The binder covered a mixed surface on its target, IacB. Part of it was a hydrophobic patch, built from helices and strands and rich in aromatic side chains. Beside that lay loops offering aspartates and backbone groups as polar partners.

The target sequence was: MTRPTAEPMRVLFCIGITQNFFDLPTGEGLSVWKGFSQMMGELGALPGMNVLGVLDDDRLMVGASTTSPWTVYIMADVDCHQTVVDACNLFRTVPVGEYSLWKYAKIEARIGRPLTIPEAARS

The starting binder was: GLEFFLEFDLDDFADDDDDSNELLERLFRLVERFAERLGDNSEDYRKYIKPAIQKVLAILKAMKDEGSSDEEMAAFLVFFISAAFKLYRQRQ

In silico complex, binder last:
Amino acid sequence: MTRPTAEPMRVLFCIGITQNFFDLPTGEGLSVWKGFSQMMGELGALPGMNVLGVLDDDRLMVGASTTSPWTVYIMADVDCHQTVVDACNLFRTVPVGEYSLWKYAKIEARIGRPLTIPEAARS
Amino acid sequence: GLEFFLEFDLDDFADDDDDSNELLERLFRLVERFAERLGDNSEDYRKYIKPAIQKVLAILKAMKDEGSSDEEMAAFLVFFISAAFKLYRQRQ
Repeated sequence: MTRPTAEPMRVLFCIGITQNFFDLPTGEGLSVWKGFSQMMGELGALPGMNVLGVLDDDRLMVGASTTSPWTVYIMADVDCHQTVVDACNLFRTVPVGEYSLWKYAKIEARIGRPLTIPEAARS
Repeated sequence: GLEFFLEFDLDDFADDDDDSNELLERLFRLVERFAERLGDNSEDYRKYIKPAIQKVLAILKAMKDEGSSDEEMAAFLVFFISAAFKLYRQRQ
């Protein structure tokens, strides 16, 4: 039984921080960072997850970005929708104090396919 | 501008090693972008922005006290200061 290799799903995970982080007592914010770091490690280790790159938008945003709540972006090739669900569910399962990461951060996924834009002189 | 930093105790980060200089330079750049976004809105600064910067600085001190690397501290600084800007913009 042999299938052709399917084109991977190209996913952009967008991550932002909620006001709940900034409402924490000062001494508790370190645990949010540790939870975020744990989530990043577990996301990268998920079966079917191939992280291509991670970036923030701190250097510069160009264009009309007044409604963007996101600060971290993870581009990945992912084998199936369940892997995307598993990645997002890390926010519900990674502990931060008596809560999970979900209380302090949010994630959305943009799910597509690798996009090829032809170069003018190539063909 | 630089006046935002006069309100914060940065002594823990102003020691004369290479690592402290890079962290402070990154903080300066972030605050400059911050000041451009605020303009002259001193009430929003006091209500929303100053407390957020104070929280980030307090956490950075805790990270430094635990022996976190400057690279980890810089990543934290960038992520959470940028988040403060994003949350402030969403209130506008």

Every structure and outcome here came from computation, not from an assay. Replacements were always made in the binder, and each candidate was compared with the working design, the best one up to that point.

The first candidate had isoleucine in place of Phe80, whose ring, on the binder's fourth helix, lay against target residues Ile17, Phe21, Val32 and Trp33. Against the working design, it lost heavily on predicted affinity. No reliable bound structure emerged, though a smaller, branched side chain may have filled this aromatic site poorly.

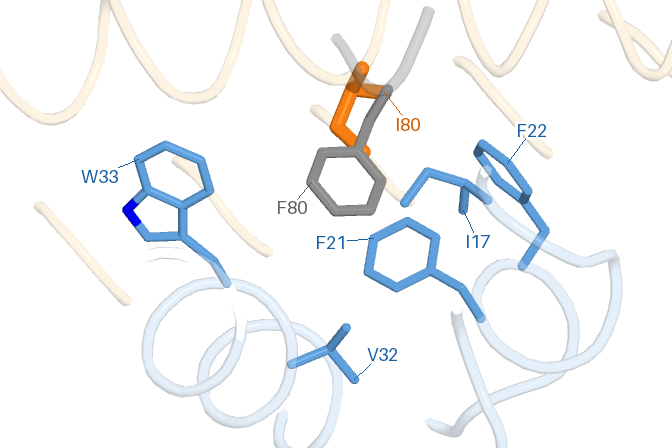
Isoleucine in place of Phe80 near target Ile17, Phe21, Val32 and Trp33, with the old side chain gray, the new one orange and target residues blue. Throughout, dashed lines are the polar contacts of just the one model drawn; the discussion ignores those that don't recur across predictions.

One turn back along that helix came tyrosine in place of Phe76, which touched the target's Phe21 and Trp33. With this replacement, the target was expected to be held far more weakly. Again the binder could not be placed with confidence. Perhaps there was no room for the added hydroxyl.

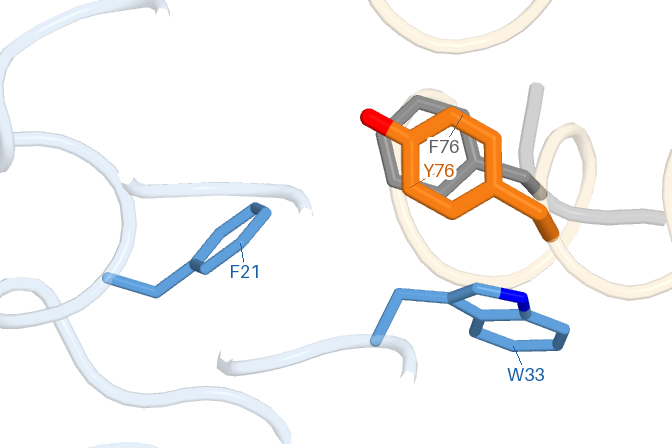
Tyrosine in place of Phe76, with target Phe21 and Trp33.

Next was alanine in place of Phe76, removing the ring from those same two neighbours. Introduced into the binder, it improved the predicted affinity, and this became the working design. Ala76 still touched target Trp33, now joined by the binder's Ala75. Binder Arg33 traded its salt bridge with target Asp58 for hydrogen bonds to the backbone of Asp57 and Arg59. Taken with the tyrosine result, this suggested that position 76 had been crowded.

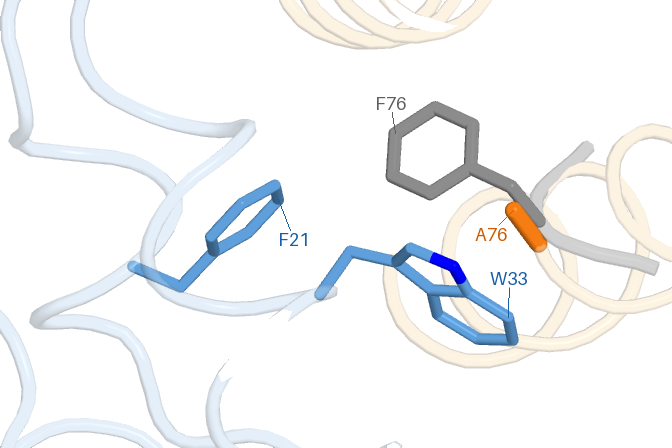
Alanine in place of Phe76, with target Phe21 and Trp33.

The following candidate combined aspartate in place of Arg26, a salt-bridge partner of target Asp58, with glutamine in place of Ala83, which sat against target Ile17 and Phe22. Predicted binding was sharply reduced, and no dependable complex formed. Either charge repulsion or a long polar group in a snug hydrophobic spot could have been responsible.

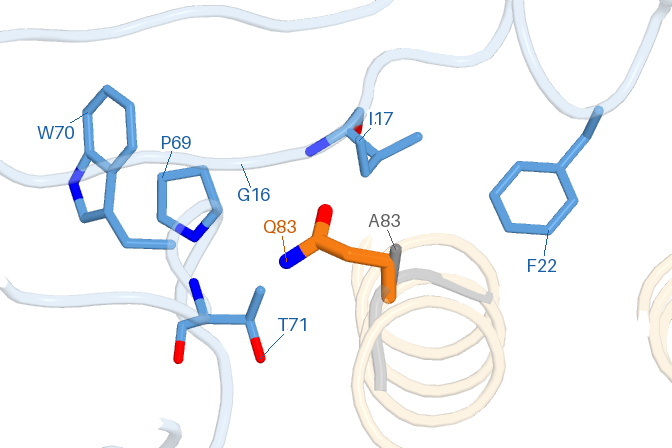
Glutamine in place of Ala83, with target Ile17, Phe22 and Trp70.

On the third helix came methionine in place of Lys55, which touched target Phe21 and Phe22 and hydrogen-bonded to the backbone of Leu24. According to the prediction, this candidate bound worse than the working design. Methionine lay against target Phe21, Leu24 and Thr26 but could not donate that hydrogen bond. Contacts also shifted elsewhere, so the cause may not have been purely local.

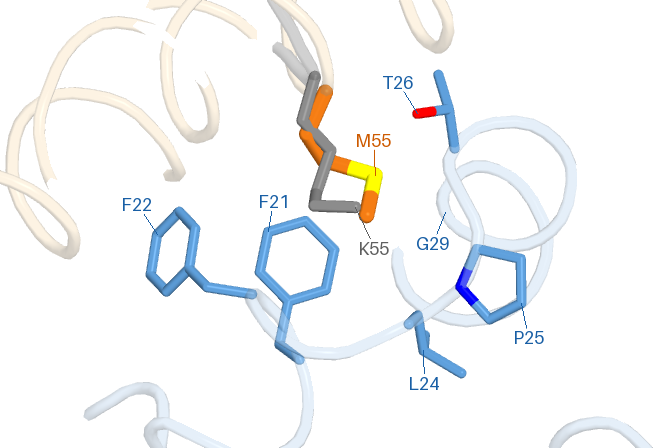
Methionine in place of Lys55, with target Phe21, Phe22, Leu24 and Thr26.

Then came valine in place of Arg26, the partner of target Asp58, and asparagine in place of Ala84, which touched target Phe22. The pair lost on predicted affinity. Valine made no lasting contact, while asparagine stayed against Phe22. The missing salt bridge, although binder Arg33 formed another, or an amide on a hydrophobic surface might have explained it.

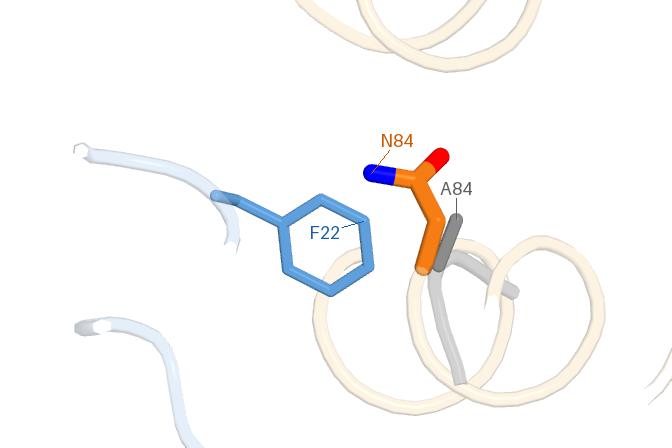
Asparagine in place of Ala84, with target Phe22.

Another candidate had phenylalanine in place of both Lys86 and Gln90. The lysine formed a salt bridge with target Asp57, touched Met61 and hydrogen-bonded to the Trp70 backbone, while the glutamine only grazed Pro69. The target was predicted to be held much more weakly. Both rings found contacts along the target's loop, including Pro69, but these apparently did not repay the lost polar bonds. The two effects could not be separated.

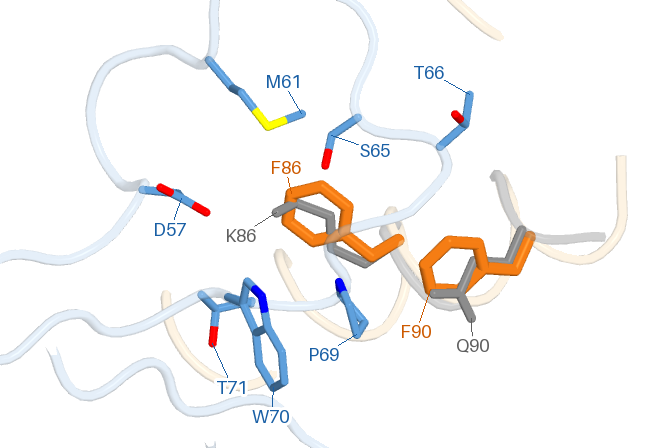
Phenylalanine in place of Lys86 and Gln90, with target Asp57, Met61, Thr66, Pro69 and Trp70.

Aspartate in place of Met63 changed a third-helix residue resting on target Trp33. It severely compromised the computed affinity. There was no trustworthy structure to inspect, but burying a carboxylate against an aromatic ring would probably be costly.

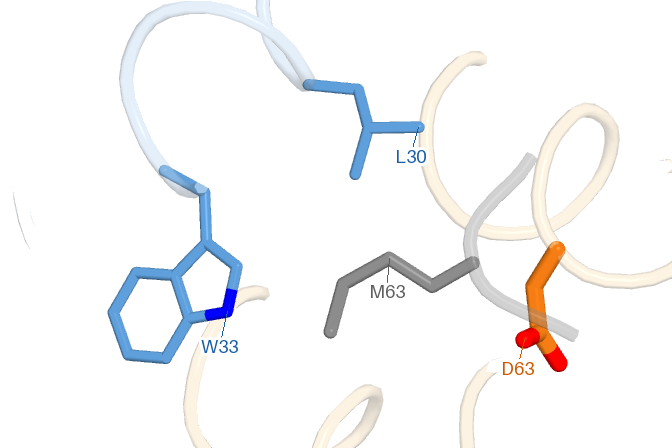
Aspartate in place of Met63, with target Leu30 and Trp33.

Glutamine in place of Lys55, the residue touching target Phe21, Phe22 and Leu24, came with glutamate in place of Asp65, which had no steady contact. Binding in the prediction was reduced. Glutamine kept the bond to the target's Leu24 backbone and added one to Gly27, and glutamate stayed clear. Those contacts did not explain the decline, though binder Arg29 lost a salt bridge with target Asp58.

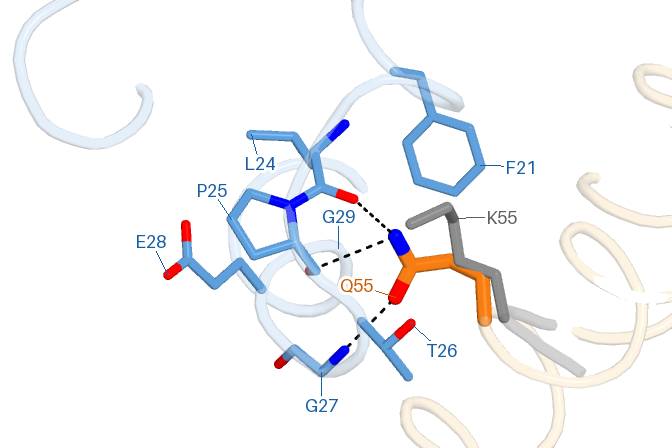
Glutamine in place of Lys55, with target Phe21, Leu24, Thr26 and Gly27.

On the second helix, tyrosine in place of Arg26 altered the pairing with target Asp58, this time alone. The prediction had it binding worse than the working design. Tyrosine made a hydrogen bond to Asp58, but the salt bridges from binder positions 26 and 29 were both gone. As with aspartate and valine here, the result was consistent with a preference for positive charge.

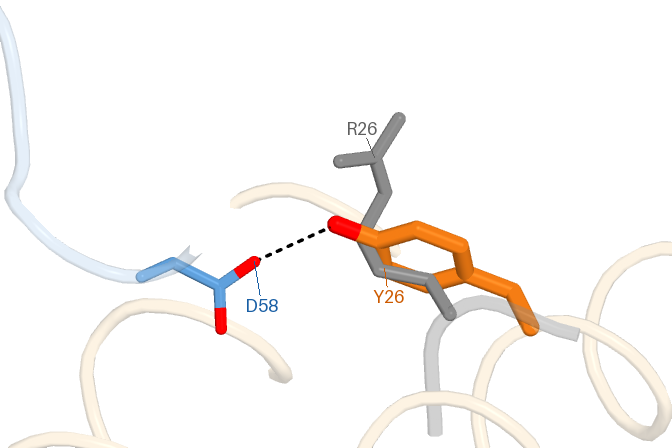
Tyrosine in place of Arg26, with target Asp58.

Isoleucine in place of Phe79 changed a side chain that met target Ile17, Trp33, Phe36 and Val72. This candidate won on predicted affinity and became the working design, carrying Ala76 with it. Isoleucine touched the same residues, so new partners did not explain the gain. A compact aliphatic group may simply have fitted better.

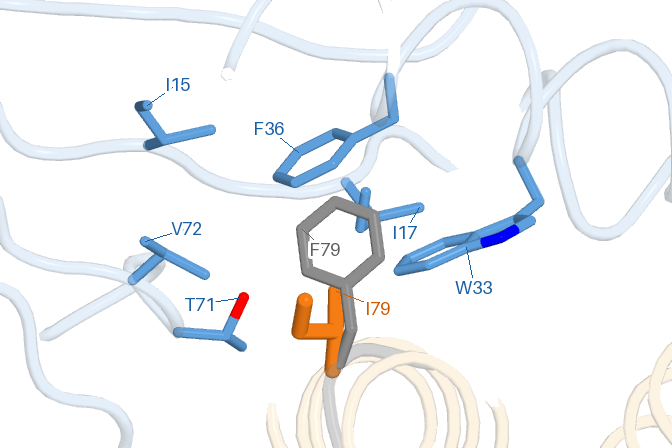
Isoleucine in place of Phe79, with target Ile17, Trp33, Phe36 and Val72.

Next came tyrosine in place of Phe80, which lay on target Ile17, Phe21 and Trp33, and arginine in place of Lys86, the partner of target Asp57 and Trp70. The target was expected to be held far less tightly. Yet tyrosine kept its neighbours and added a hydrogen bond to the Trp33 backbone, and arginine preserved both polar bonds. The contacts offered little explanation, and either larger side chain might have strained the fit.

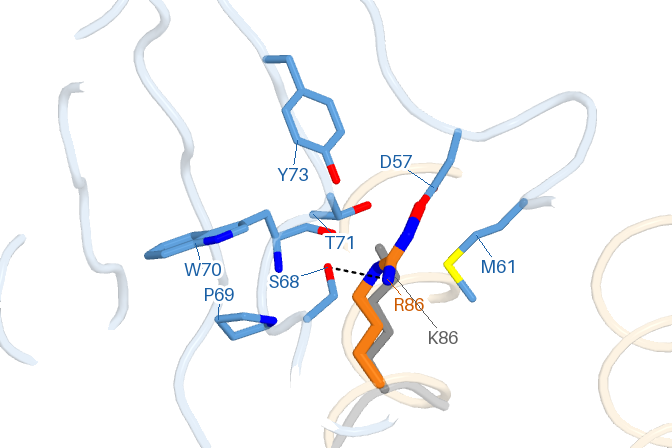
Arginine in place of Lys86, with target Asp57, Met61, Pro69 and Trp70.

Aspartate in place of Glu72, which hydrogen-bonded to target Trp33, was paired with proline in place of Phe80, in the hydrophobic patch. Together they compromised the modelled affinity. The shorter acid scarcely reached Trp33, while proline touched target Phe21, Phe22 and Trp33 but not Ile17. The lost bond, the lost ring or a disturbed helix could each have contributed.

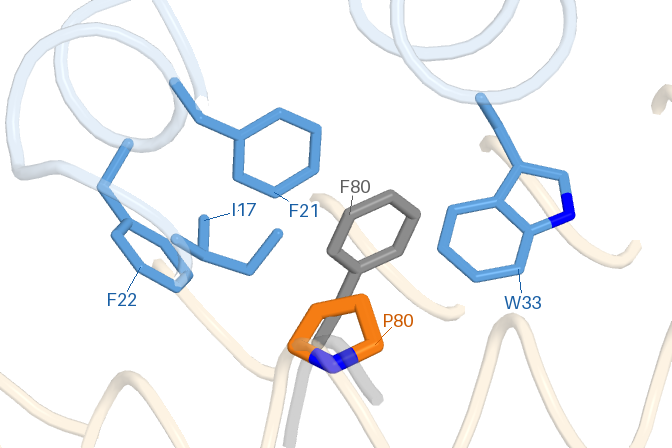
Proline in place of Phe80, with target Ile17, Phe21, Phe22 and Trp33.

Tryptophan in place of Ile59 enlarged a third-helix residue touching target Phe21, Gly29 and Leu30. Computed binding was reduced. The indole kept Phe21 and Gly29 but lost Leu30, and binder Lys55 came away from Phe21. The ring was probably too bulky to lie so close to the target's helix.

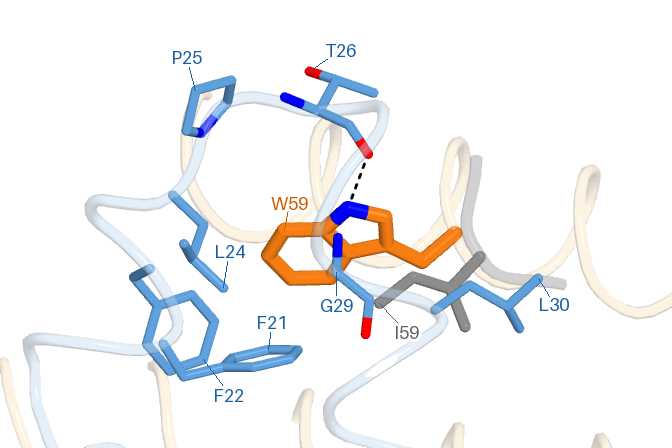
Tryptophan in place of Ile59, with target Phe21, Gly29 and Leu30.

Glutamine in place of Arg33, which bonded to the target backbone from Asp57 to Arg59, came with tyrosine in place of Lys86, the partner of target Asp57 and Trp70. According to the prediction, this candidate bound about as well as the working design, which was retained. Glutamine only touched target Leu60, while tyrosine hydrogen-bonded to Asp57 and lay against Pro69 and Trp70. Neither positive charge seemed indispensable, although opposing effects may have cancelled.

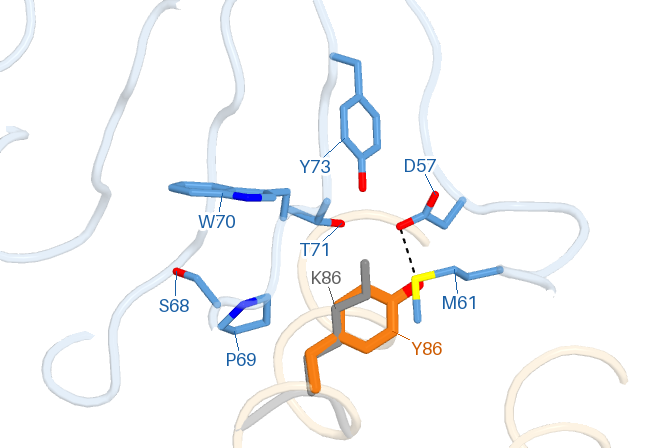
Tyrosine in place of Lys86, with target Asp57, Pro69 and Trp70.

Phenylalanine in place of Leu87 changed a fourth-helix contact with target Phe22. Against the working design, it lost on predicted affinity. The ring kept Phe22 and reached target Gln19, but binder Glu72 and Ile79 both lost hold of target Trp33. Extra bulk at one end may have tilted the helix away at the other.

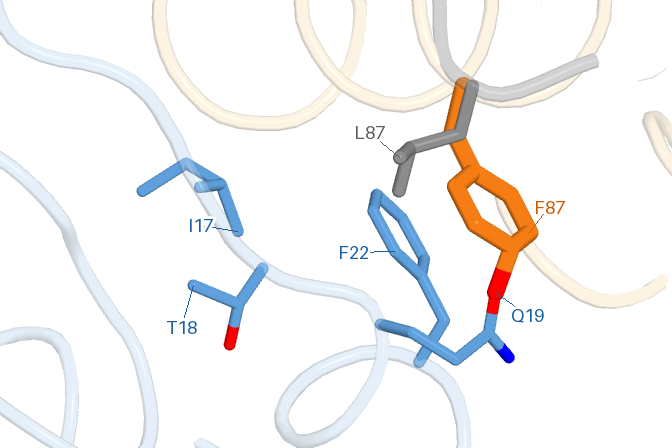
Phenylalanine in place of Leu87, with target Gln19 and Phe22.

Valine in place of Ile59, the neighbour of target Phe21, Gly29 and Leu30, was combined with leucine in place of Arg89, which touched target Thr66. The target was predicted to be held more tightly, and both replacements joined the working design. Valine kept Phe21 and Gly29, while leucine only brushed target Thr66 and Thr67. Binder Lys55 gained a bond to the target's Phe22 backbone, and binder Phe80 regained target Val32. A smaller residue at 59 may have allowed closer seating, but neither replacement was tested alone.

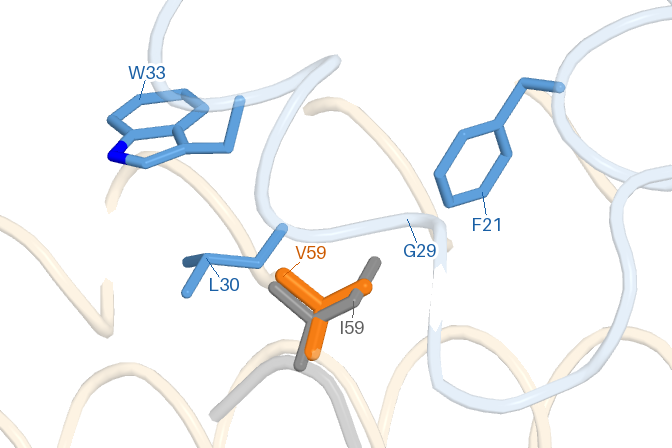
Valine in place of Ile59, with target Phe21, Gly29 and Leu30.

Methionine in place of Lys55 then returned in this new setting, where the lysine bonded to the backbone of target Phe22 and Leu24 and touched Thr26. Predicted affinity was essentially conserved, and lysine stayed. Methionine again lay against target Phe21, Leu24 and Thr26. Here that packing may have offset the lost bonds, so the earlier penalty seemed to depend on context.

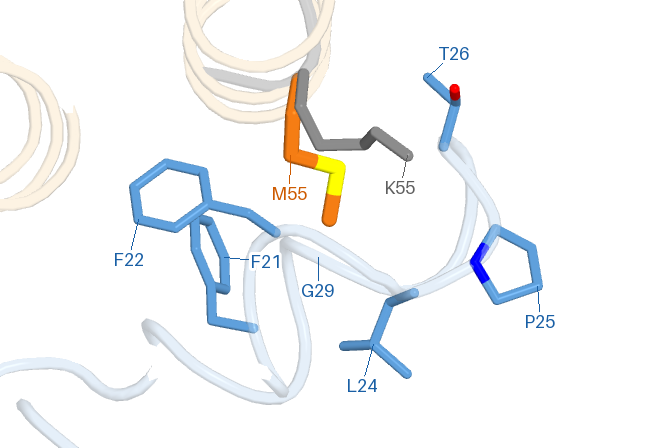
Methionine in place of Lys55, with target Phe21, Phe22, Leu24 and Thr26.

The best design overall therefore carried Val59, Ala76, Ile79 and Leu89. It had a confidently modelled interface and was predicted to bind far better than the starting binder.

Its sequence was: GLEFFLEFDLDDFADDDDDSNELLERLFRLVERFAERLGDNSEDYRKYIKPAIQKVLAVLKAMKDEGSSDEEMAAALVIFISAAFKLYLQRQ

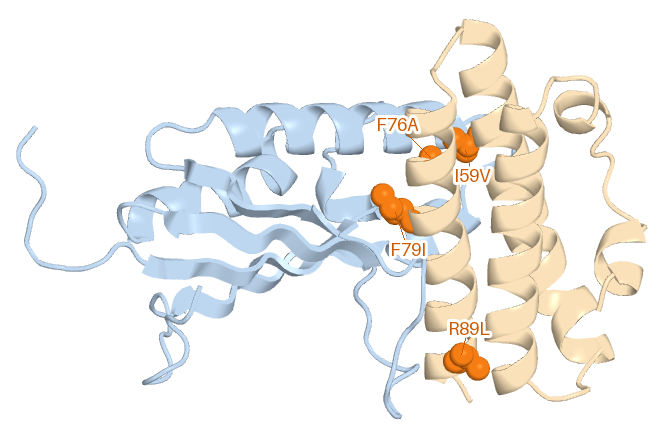
The whole final complex, with the target pale blue, the binder pale orange and side chains differing from the start as orange spheres.

What the predictions favored was a closely fitted hydrophobic face over the target's Ile17, Phe21, Phe22 and Trp33. On the binder, that meant phenylalanine at 80, methionine at 63 and leucine at 87, with alanine at 76 and isoleucine at 79 preferred to rings. Valine at 59, alanines at 83 and 84 and a glutamate at 72 long enough to reach target Trp33 also belonged to the favored design, though that evidence came from paired replacements.

Around this core, the predictions favored arginine at binder position 26, facing target Asp58. Lysine at 55 was never bettered, and every candidate that matched or beat the working design kept a side chain at 86 able to bond with target Asp57. The things to avoid were added bulk at 59, 76 and 87, negative charge at 63 and, probably, giving up the phenylalanine at 80. On this surface, extra contacts did not by themselves mean tighter predicted binding.